The target is the tRNA threonylcarbamoyladenosine biosynthesis protein TsaE from Bacteroidota.

Target sequence: MEWICTDLSQLDSISAEIIKLSKSKKIAFHASMGAGKTTLIKSICKELKVIDVVKSPTFSIVNEYISEINGKIYHFDFYRLEDKSEAYDIGVESYFDSSAYSFVEWPSLIGDLLPSDFAHIYIDVEKEKRIIKLVFND

Starting binder: GNRERIRELARELERLREEFKRAAEEYERTASRIRDPEKRRKLLQRAKFLKEDAEIIKKQLEEVDPDSSWAVEELEANVEFFERYLERLRRKLR

Modelled complex:
Amino acid sequence: MEWICTDLSQLDSISAEIIKLSKSKKIAFHASMGAGKTTLIKSICKELKVIDVVKSPTFSIVNEYISEINGKIYHFDFYRLEDKSEAYDIGVESYFDSSAYSFVEWPSLIGDLLPSDFAHIYIDVEKEKRIIKLVFND
Amino acid sequence: GNRERIRELARELERLREEFKRAAEEYERTASRIRDPEKRRKLLQRAKFLKEDAEIIKKQLEEVDPDSSWAVEELEANVEFFERYLERLRRKLR
């Protein structure tokens, strides 16, 4: 499943389709720095009626949001994770085992701590457009 | 219309690039006083990451396309991200 995003205004409809088509509430985001991972997560959270300000986590590796229609949502950012024990220490397994949405930026940095049943979003930058791809592991 | 905003954001990124380089030097100086090999290794790893991030910022500044409809959004996202990450690392140093 693939979308071509040439303008930021298209993110709302793309986000609505991601929510509809994703087989999992656990979504890992794969993209380079500045490609729009956090921007897309903000748009998805808007579609889920999140009432909090959505931004990259700064101190705790994880932010918790309240969605008016889905309860709690967890947003992780593992950029420059020093040791997998940091992820263990915040209890990522419990978050991923919950029924809540989990959005994970920089998922490769936690390796096999990421369950195999996550949905995966890839964002590729091609000049002024973004190619957004939703992929599932079977 | 957004060229002045792009120039403002580029100045912010250049300031952040210099702050990352200074923070890396702080981590290196601190590591030189630490005898515990594991503590010293962690501090040097943070310094290495901060230097790499300074080079990432430099590359982003070189690759800005002022005619791209995404330019302001990309630059704002980059400033926000690196400001938060630097703040996180400065708290760990204290």

Every structure and binding change described here is a model's prediction, not a measurement.

What happens when Q45L and F82Q alter the binder's Gln45, which grazes target Glu82, and Phe82, which rests against target Met33?

Prediction: The mutant ranks far worse, with no reliable placement on the target. Glutamine may be too polar a partner for methionine, though either substitution could be responsible.

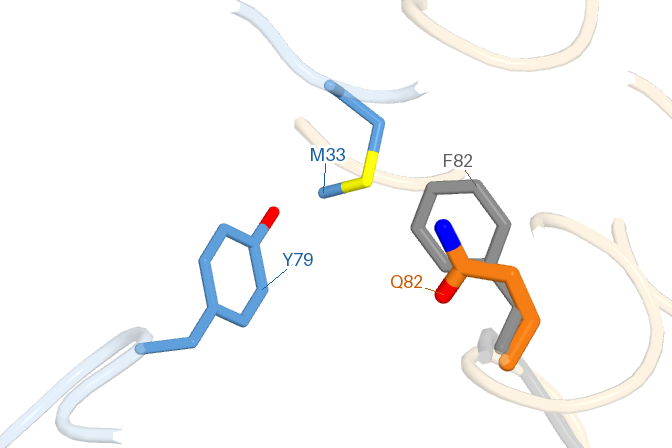
F82Q overlaid on the earlier pose near target Met33 and Tyr79; in close-ups, old side chains are gray, new ones orange and target residues blue. Only one of the repeated predictions is pictured each time, with dashes for its possible hydrogen bonds; only those that persist from model to model count as bonds in the text.

Binder Trp70 lies against target Cys5, Leu8 and Arg130, and Glu87 against target Phe59. How do W70M and E87K fare together?

Prediction: Predicted affinity falls sharply, and the binding mode becomes uncertain. Flexible methionine may cover this patch less well than a flat ring does.

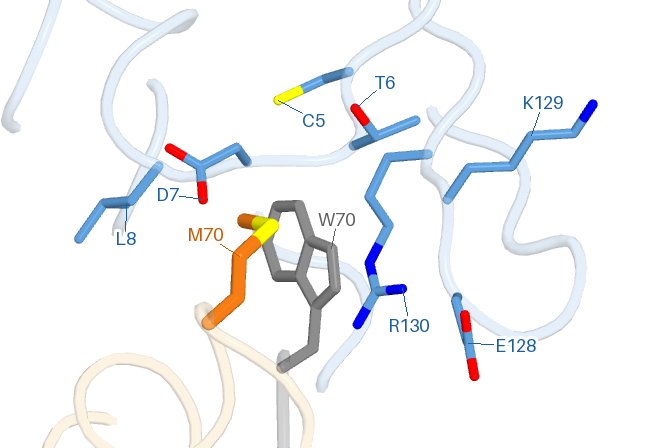
W70M among target Cys5, Leu8 and Arg130.

What about E87R with R88A, given that Glu87 contacts target Phe59 and Arg88 only brushes that region?

Prediction: The ranking hardly moves. Arg87 finds no lasting partner, while the binder's Ala88, Tyr85 and Leu89 settle against Phe59, and Lys92 loses its salt bridge to target Glu86. Gains and losses seem to cancel, and the starting binder remains the working design.

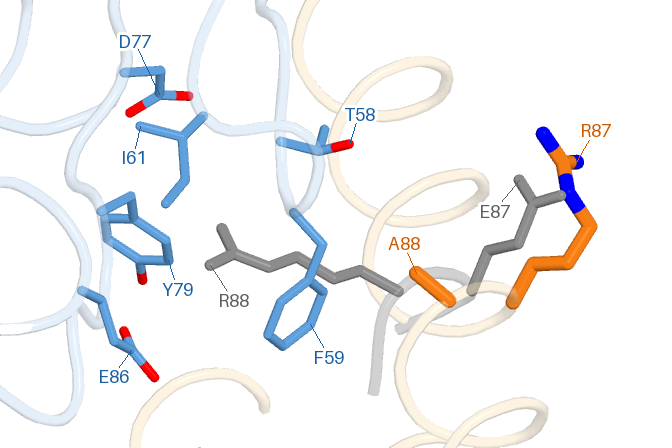
R88A and E87R near target Thr58, Phe59 and Tyr79.

Binder Arg46 forms a salt bridge with target Glu82, and binder Glu80 forms one with target Lys42. What follows from R46K plus E80A?

Prediction: The pair is predicted to destabilize the complex severely, leaving no dependable pose. Lysine keeps the charge but lacks arginine's broad hydrogen-bonding tip, and alanine cannot pair with a charge. Either loss could matter.

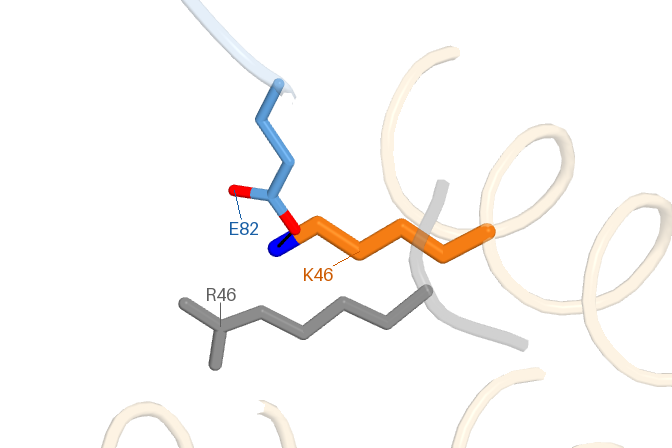
R46K beside target Glu82.

Binder Asp53 hydrogen-bonds to target Tyr79 and pairs with target Arg80, while Phe81 lies against target Met33 and Tyr79. What do D53Q and F81Y do?

Prediction: This is a much poorer predicted binder that the model cannot dock with confidence. Neutralizing Asp53 is a plausible cause, although the added hydroxyl at 81 may also fit badly.

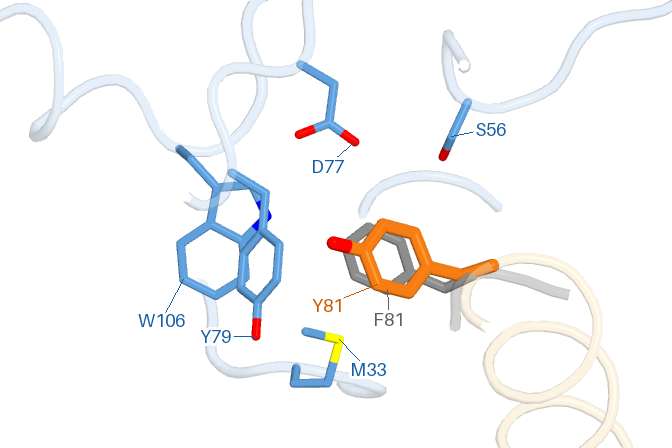
F81Y overlaid on the earlier pose near target Met33, Asp77 and Tyr79.

How does the binder respond to F49W and A77E, where Phe49 leans on target Arg80 and Ala77 has no consistent contact?

Prediction: Predicted affinity rises, and this mutant becomes the working design. Trp49 spans target Arg80 and Glu82. Glu77 hydrogen-bonds to the backbone of target Gly36 and Thr39, and to the Thr39 side chain. This glycine-rich stretch resembles a phosphate-binding loop, whose backbone NH groups would suit a carboxylate, but the two substitutions share the credit.

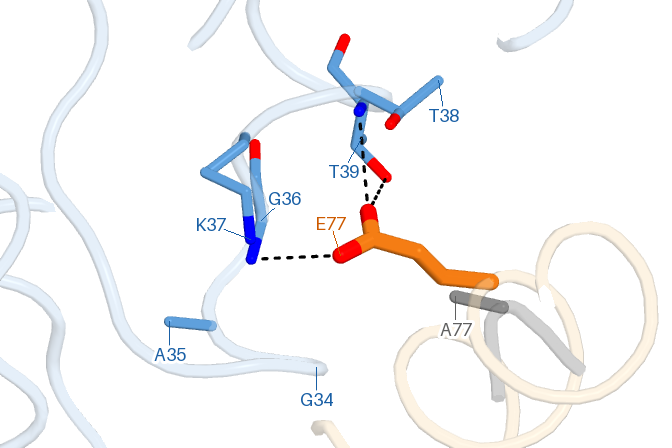
A77E at the target stretch from Gly34 to Thr39.

Binder Trp70 now covers target Cys5 through Leu8 and Arg130, and hydrogen-bonds to the target's Glu128 backbone. Asn78 skims target Met33 and Gly34, and Phe81 contacts Met33 and Tyr79. What comes of W70F, N78I and F81Q?

Prediction: The mutant ranks better, and all three carry forward. Phe70 occupies much the same patch, Ile78 presses on Met33 and Gly34, and Gln81 keeps the old packing while hydrogen-bonding to target Asp77. Binder Glu77 also reaches the backbone of target Lys37 and Thr38. Closer nonpolar packing and added polar bonds may both contribute.

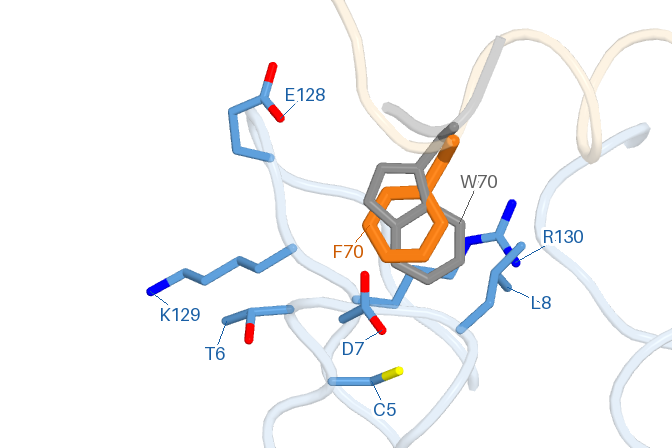
W70F among target Cys5, Leu8, Glu128 and Arg130.

Binder Glu52 pairs with target Arg80, Ser68 grazes target Glu128, and Glu77 bonds to the glycine-rich loop. What is the effect of E52V, S68A and E77I?

Prediction: Predicted affinity decreases steeply, and no convincing pose emerges. Two carboxylates with polar partners are lost at once, so their effects cannot be separated.

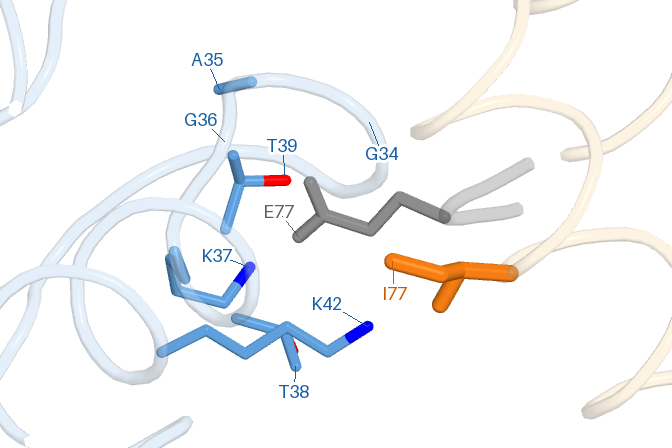
E77I by target Gly36, Lys37, Thr38 and Thr39.

And if F70W and E77L replace Phe70, on the target's Leu8 patch, and Glu77, at that same loop?

Prediction: Predicted affinity is about level, so the working design stays. Leu77 merely contacts target Thr38, while Trp70 extends to target Leu11, Gly36 and Thr39, and binder Ile56 and Gln60 engage target Met33. These gains may offset the lost hydrogen bonds. Glu77 is therefore not indispensable, which casts more suspicion on the earlier E52V.

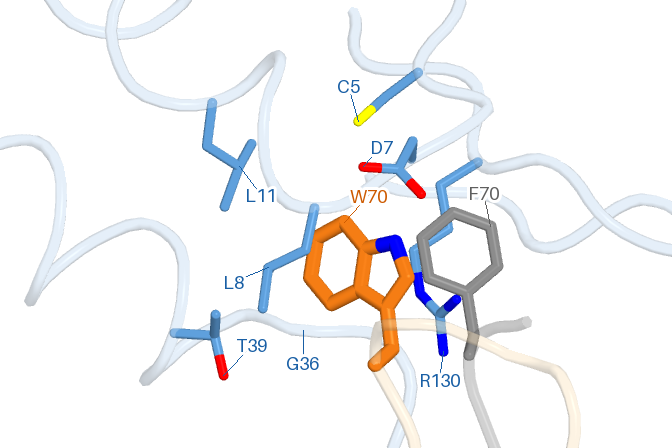
F70W among target Leu8, Leu11, Thr39 and Arg130.

Binder Glu87 touches target Phe59, and Arg88 now hydrogen-bonds to the backbone of target Tyr79. Where do E87F and R88E lead?

Prediction: The mutant is a poorer predicted binder. Phe87 finds no steady partner, and Glu88 lies on Phe59 without the backbone bond. Alanine was tolerated at 88 in the starting binder, so the trouble may be a negative charge near the target's acidic residues, or the unpartnered ring at 87.

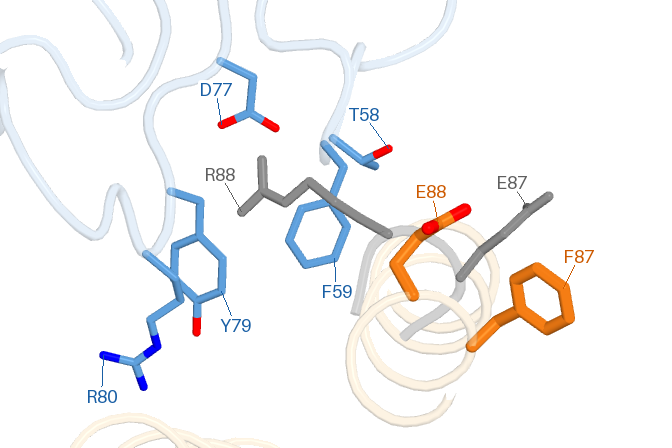
R88E and E87F near target Phe59, Asp77 and Tyr79.

What results from S68D, E80I and E87R, when Ser68 brushes target Glu128, Glu80 pairs with target Lys42, and Glu87 meets target Phe59?

Prediction: The ranking is essentially unchanged, and none is kept. Asp68 forms a salt bridge with target Arg130 as binder Glu73 loses its own, while Ile80 and Arg87 make no lasting contact. The Glu80 bridge looks dispensable here, hinting that R46K was the costlier partner of E80A.

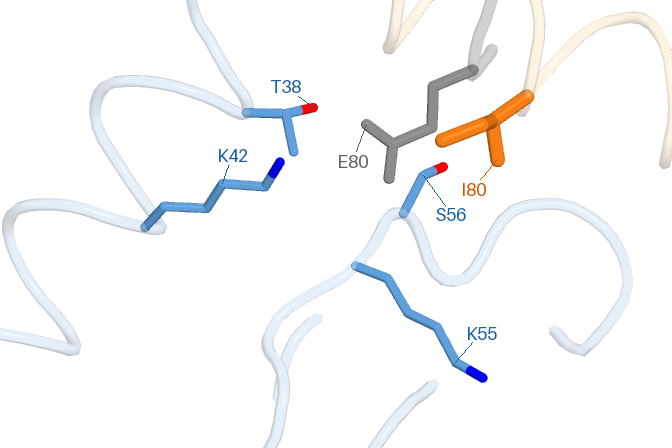
E80I near target Thr38, Lys42 and Lys55.

Suppose S68D, beside target Glu128, comes with F70E and Q81R. Phe70 covers the target's Leu8 patch, and Gln81 touches target Met33, Tyr79 and Asp77. What then?

Prediction: The combination is predicted to destabilize the complex greatly, and its placement is unreliable. Since Asp68 was just tolerated, the likelier causes are a charge on the partly nonpolar patch at 70 or a bulky arginine at 81.

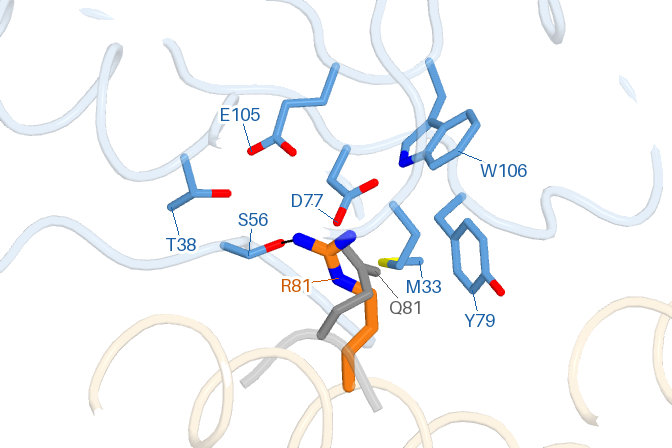
Q81R among target Met33, Asp77, Tyr79 and Glu105.

Binder Trp49 spans target Arg80 and Glu82, and Phe70 sits by target Cys5, Leu8 and Arg130. How do W49F and F70Y compare?

Prediction: Predicted affinity decreases. Phe49 reaches only Arg80, while Tyr70 adds hydrogen bonds to the backbone of target Cys5 and Asp7. The smaller ring at 49 may be the cost, or those bonds may not repay stripping water from the hydroxyl.

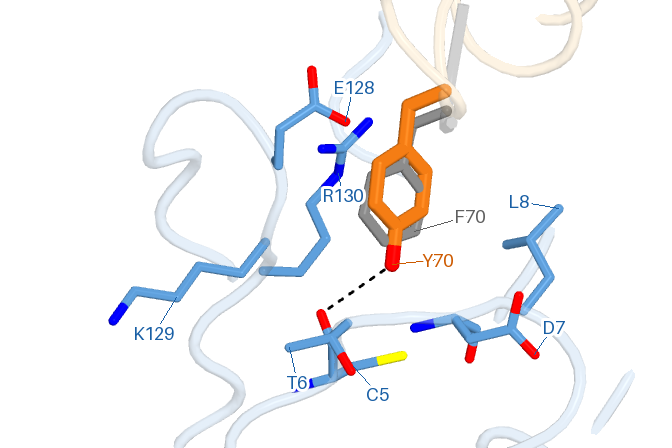
F70Y among target Cys5, Asp7, Leu8 and Arg130.

What do E52N and S69Y bring, with Glu52 paired to target Arg80 and Ser69 only skimming target Thr6 and Glu128?

Prediction: This mutant ranks far worse, without a trustworthy pose. Both mutants that remove Glu52 fare this way, suggesting that its charge matters, though tyrosine could also crowd the binder loop at 69.

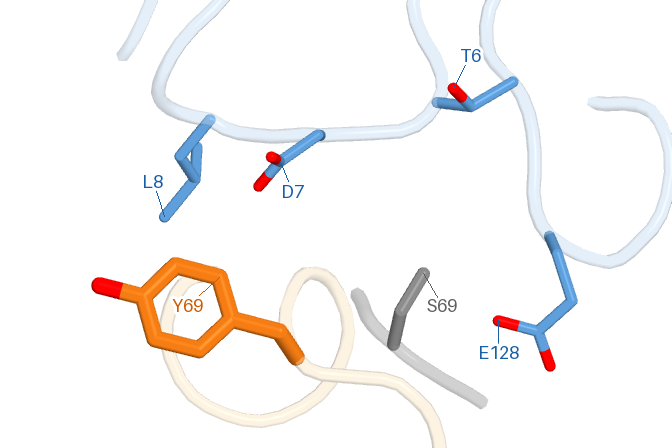
S69Y near target Thr6, Asp7 and Glu128.

Binder Ile78 contacts target Met33 and Gly34, Tyr85 lies on target Tyr79 and Arg80, and Arg91 on target Phe59. What changes with I78V, Y85F and R91Q?

Prediction: Predicted affinity holds roughly steady, and the working design stands. Val78 keeps Met33, while Phe85 and Gln91 retain their predecessors' partners. Packing seems to matter more here than the hydroxyl at 85 or the charge at 91.

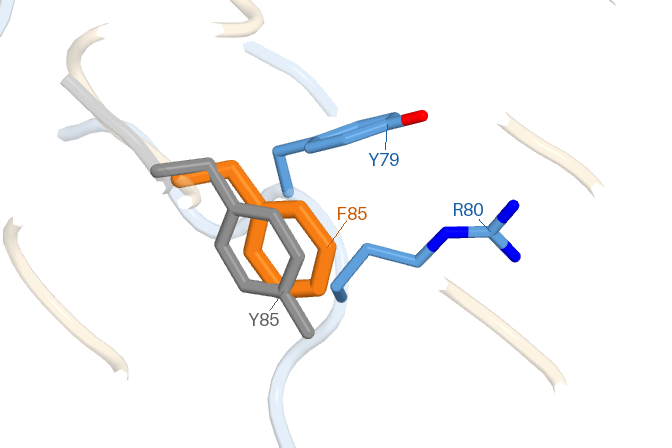
Y85F against target Tyr79 and Arg80.

Binder Tyr27 has no regular target contact, and Glu74 rests on target Gly34. What is the outcome of Y27H with E74Q?

Prediction: Predicted affinity increases, and both are kept. His27 stays off the target and Gln74 still meets Gly34, while binder Lys42 gains a salt bridge with target Asp83. The contacts at the substituted sites do not explain the gain.

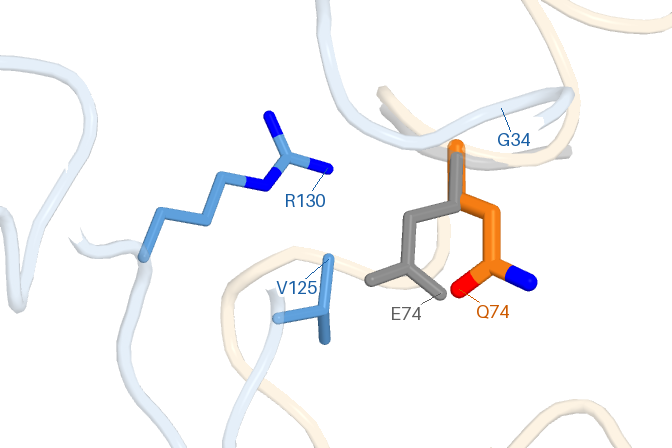
E74Q near target Gly34, Val125 and Arg130.

This mutant is the best overall and a far better predicted binder than the start, with a confidently modelled interface. It carries Y27H, F49W, W70F, E74Q, A77E, N78I and F81Q.

Final binder: GNRERIRELARELERLREEFKRAAEEHERTASRIRDPEKRRKLLQRAKWLKEDAEIIKKQLEEVDPDSSFAVEQLEEIVEQFERYLERLRRKLR

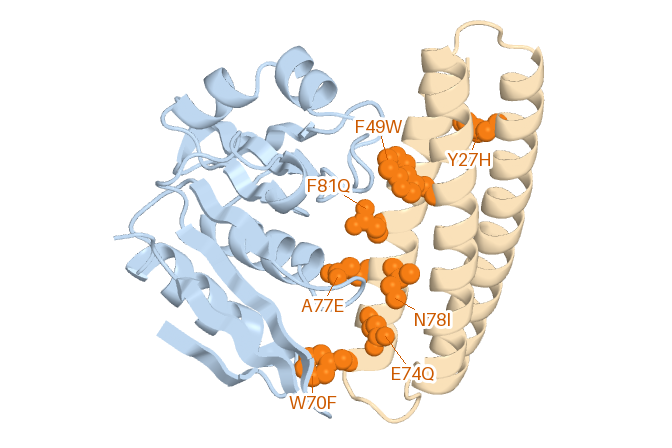
The final complex, with the target pale blue, the binder pale orange and side chains that differ from the start as orange spheres.

The predictions favor a binder that meets target Tyr79, Arg80 and Glu82 with complementary side chains from its second helix: arginine at 46, tryptophan at 49, and acids at 52 and 53. From the third helix, they favor phenylalanine or tryptophan at 70 over target Leu8, and glutamate at 77 in the glycine-rich loop, although leucine passes there alongside Trp70. Around target Met33 and Tyr79, they favor a branched nonpolar residue at 78, glutamine at 81 to reach target Asp77, and rings at 82 and 85. Binder positions 80, 87 and 91 appear more forgiving.

Because every substitution was tried in combination, the cautions are inferences. The predictions weigh against neutralizing binder positions 52 or 53, swapping Arg46 for lysine, losing the rings at 70 or 82, and placing a bulky base at 81 or an acid at 88.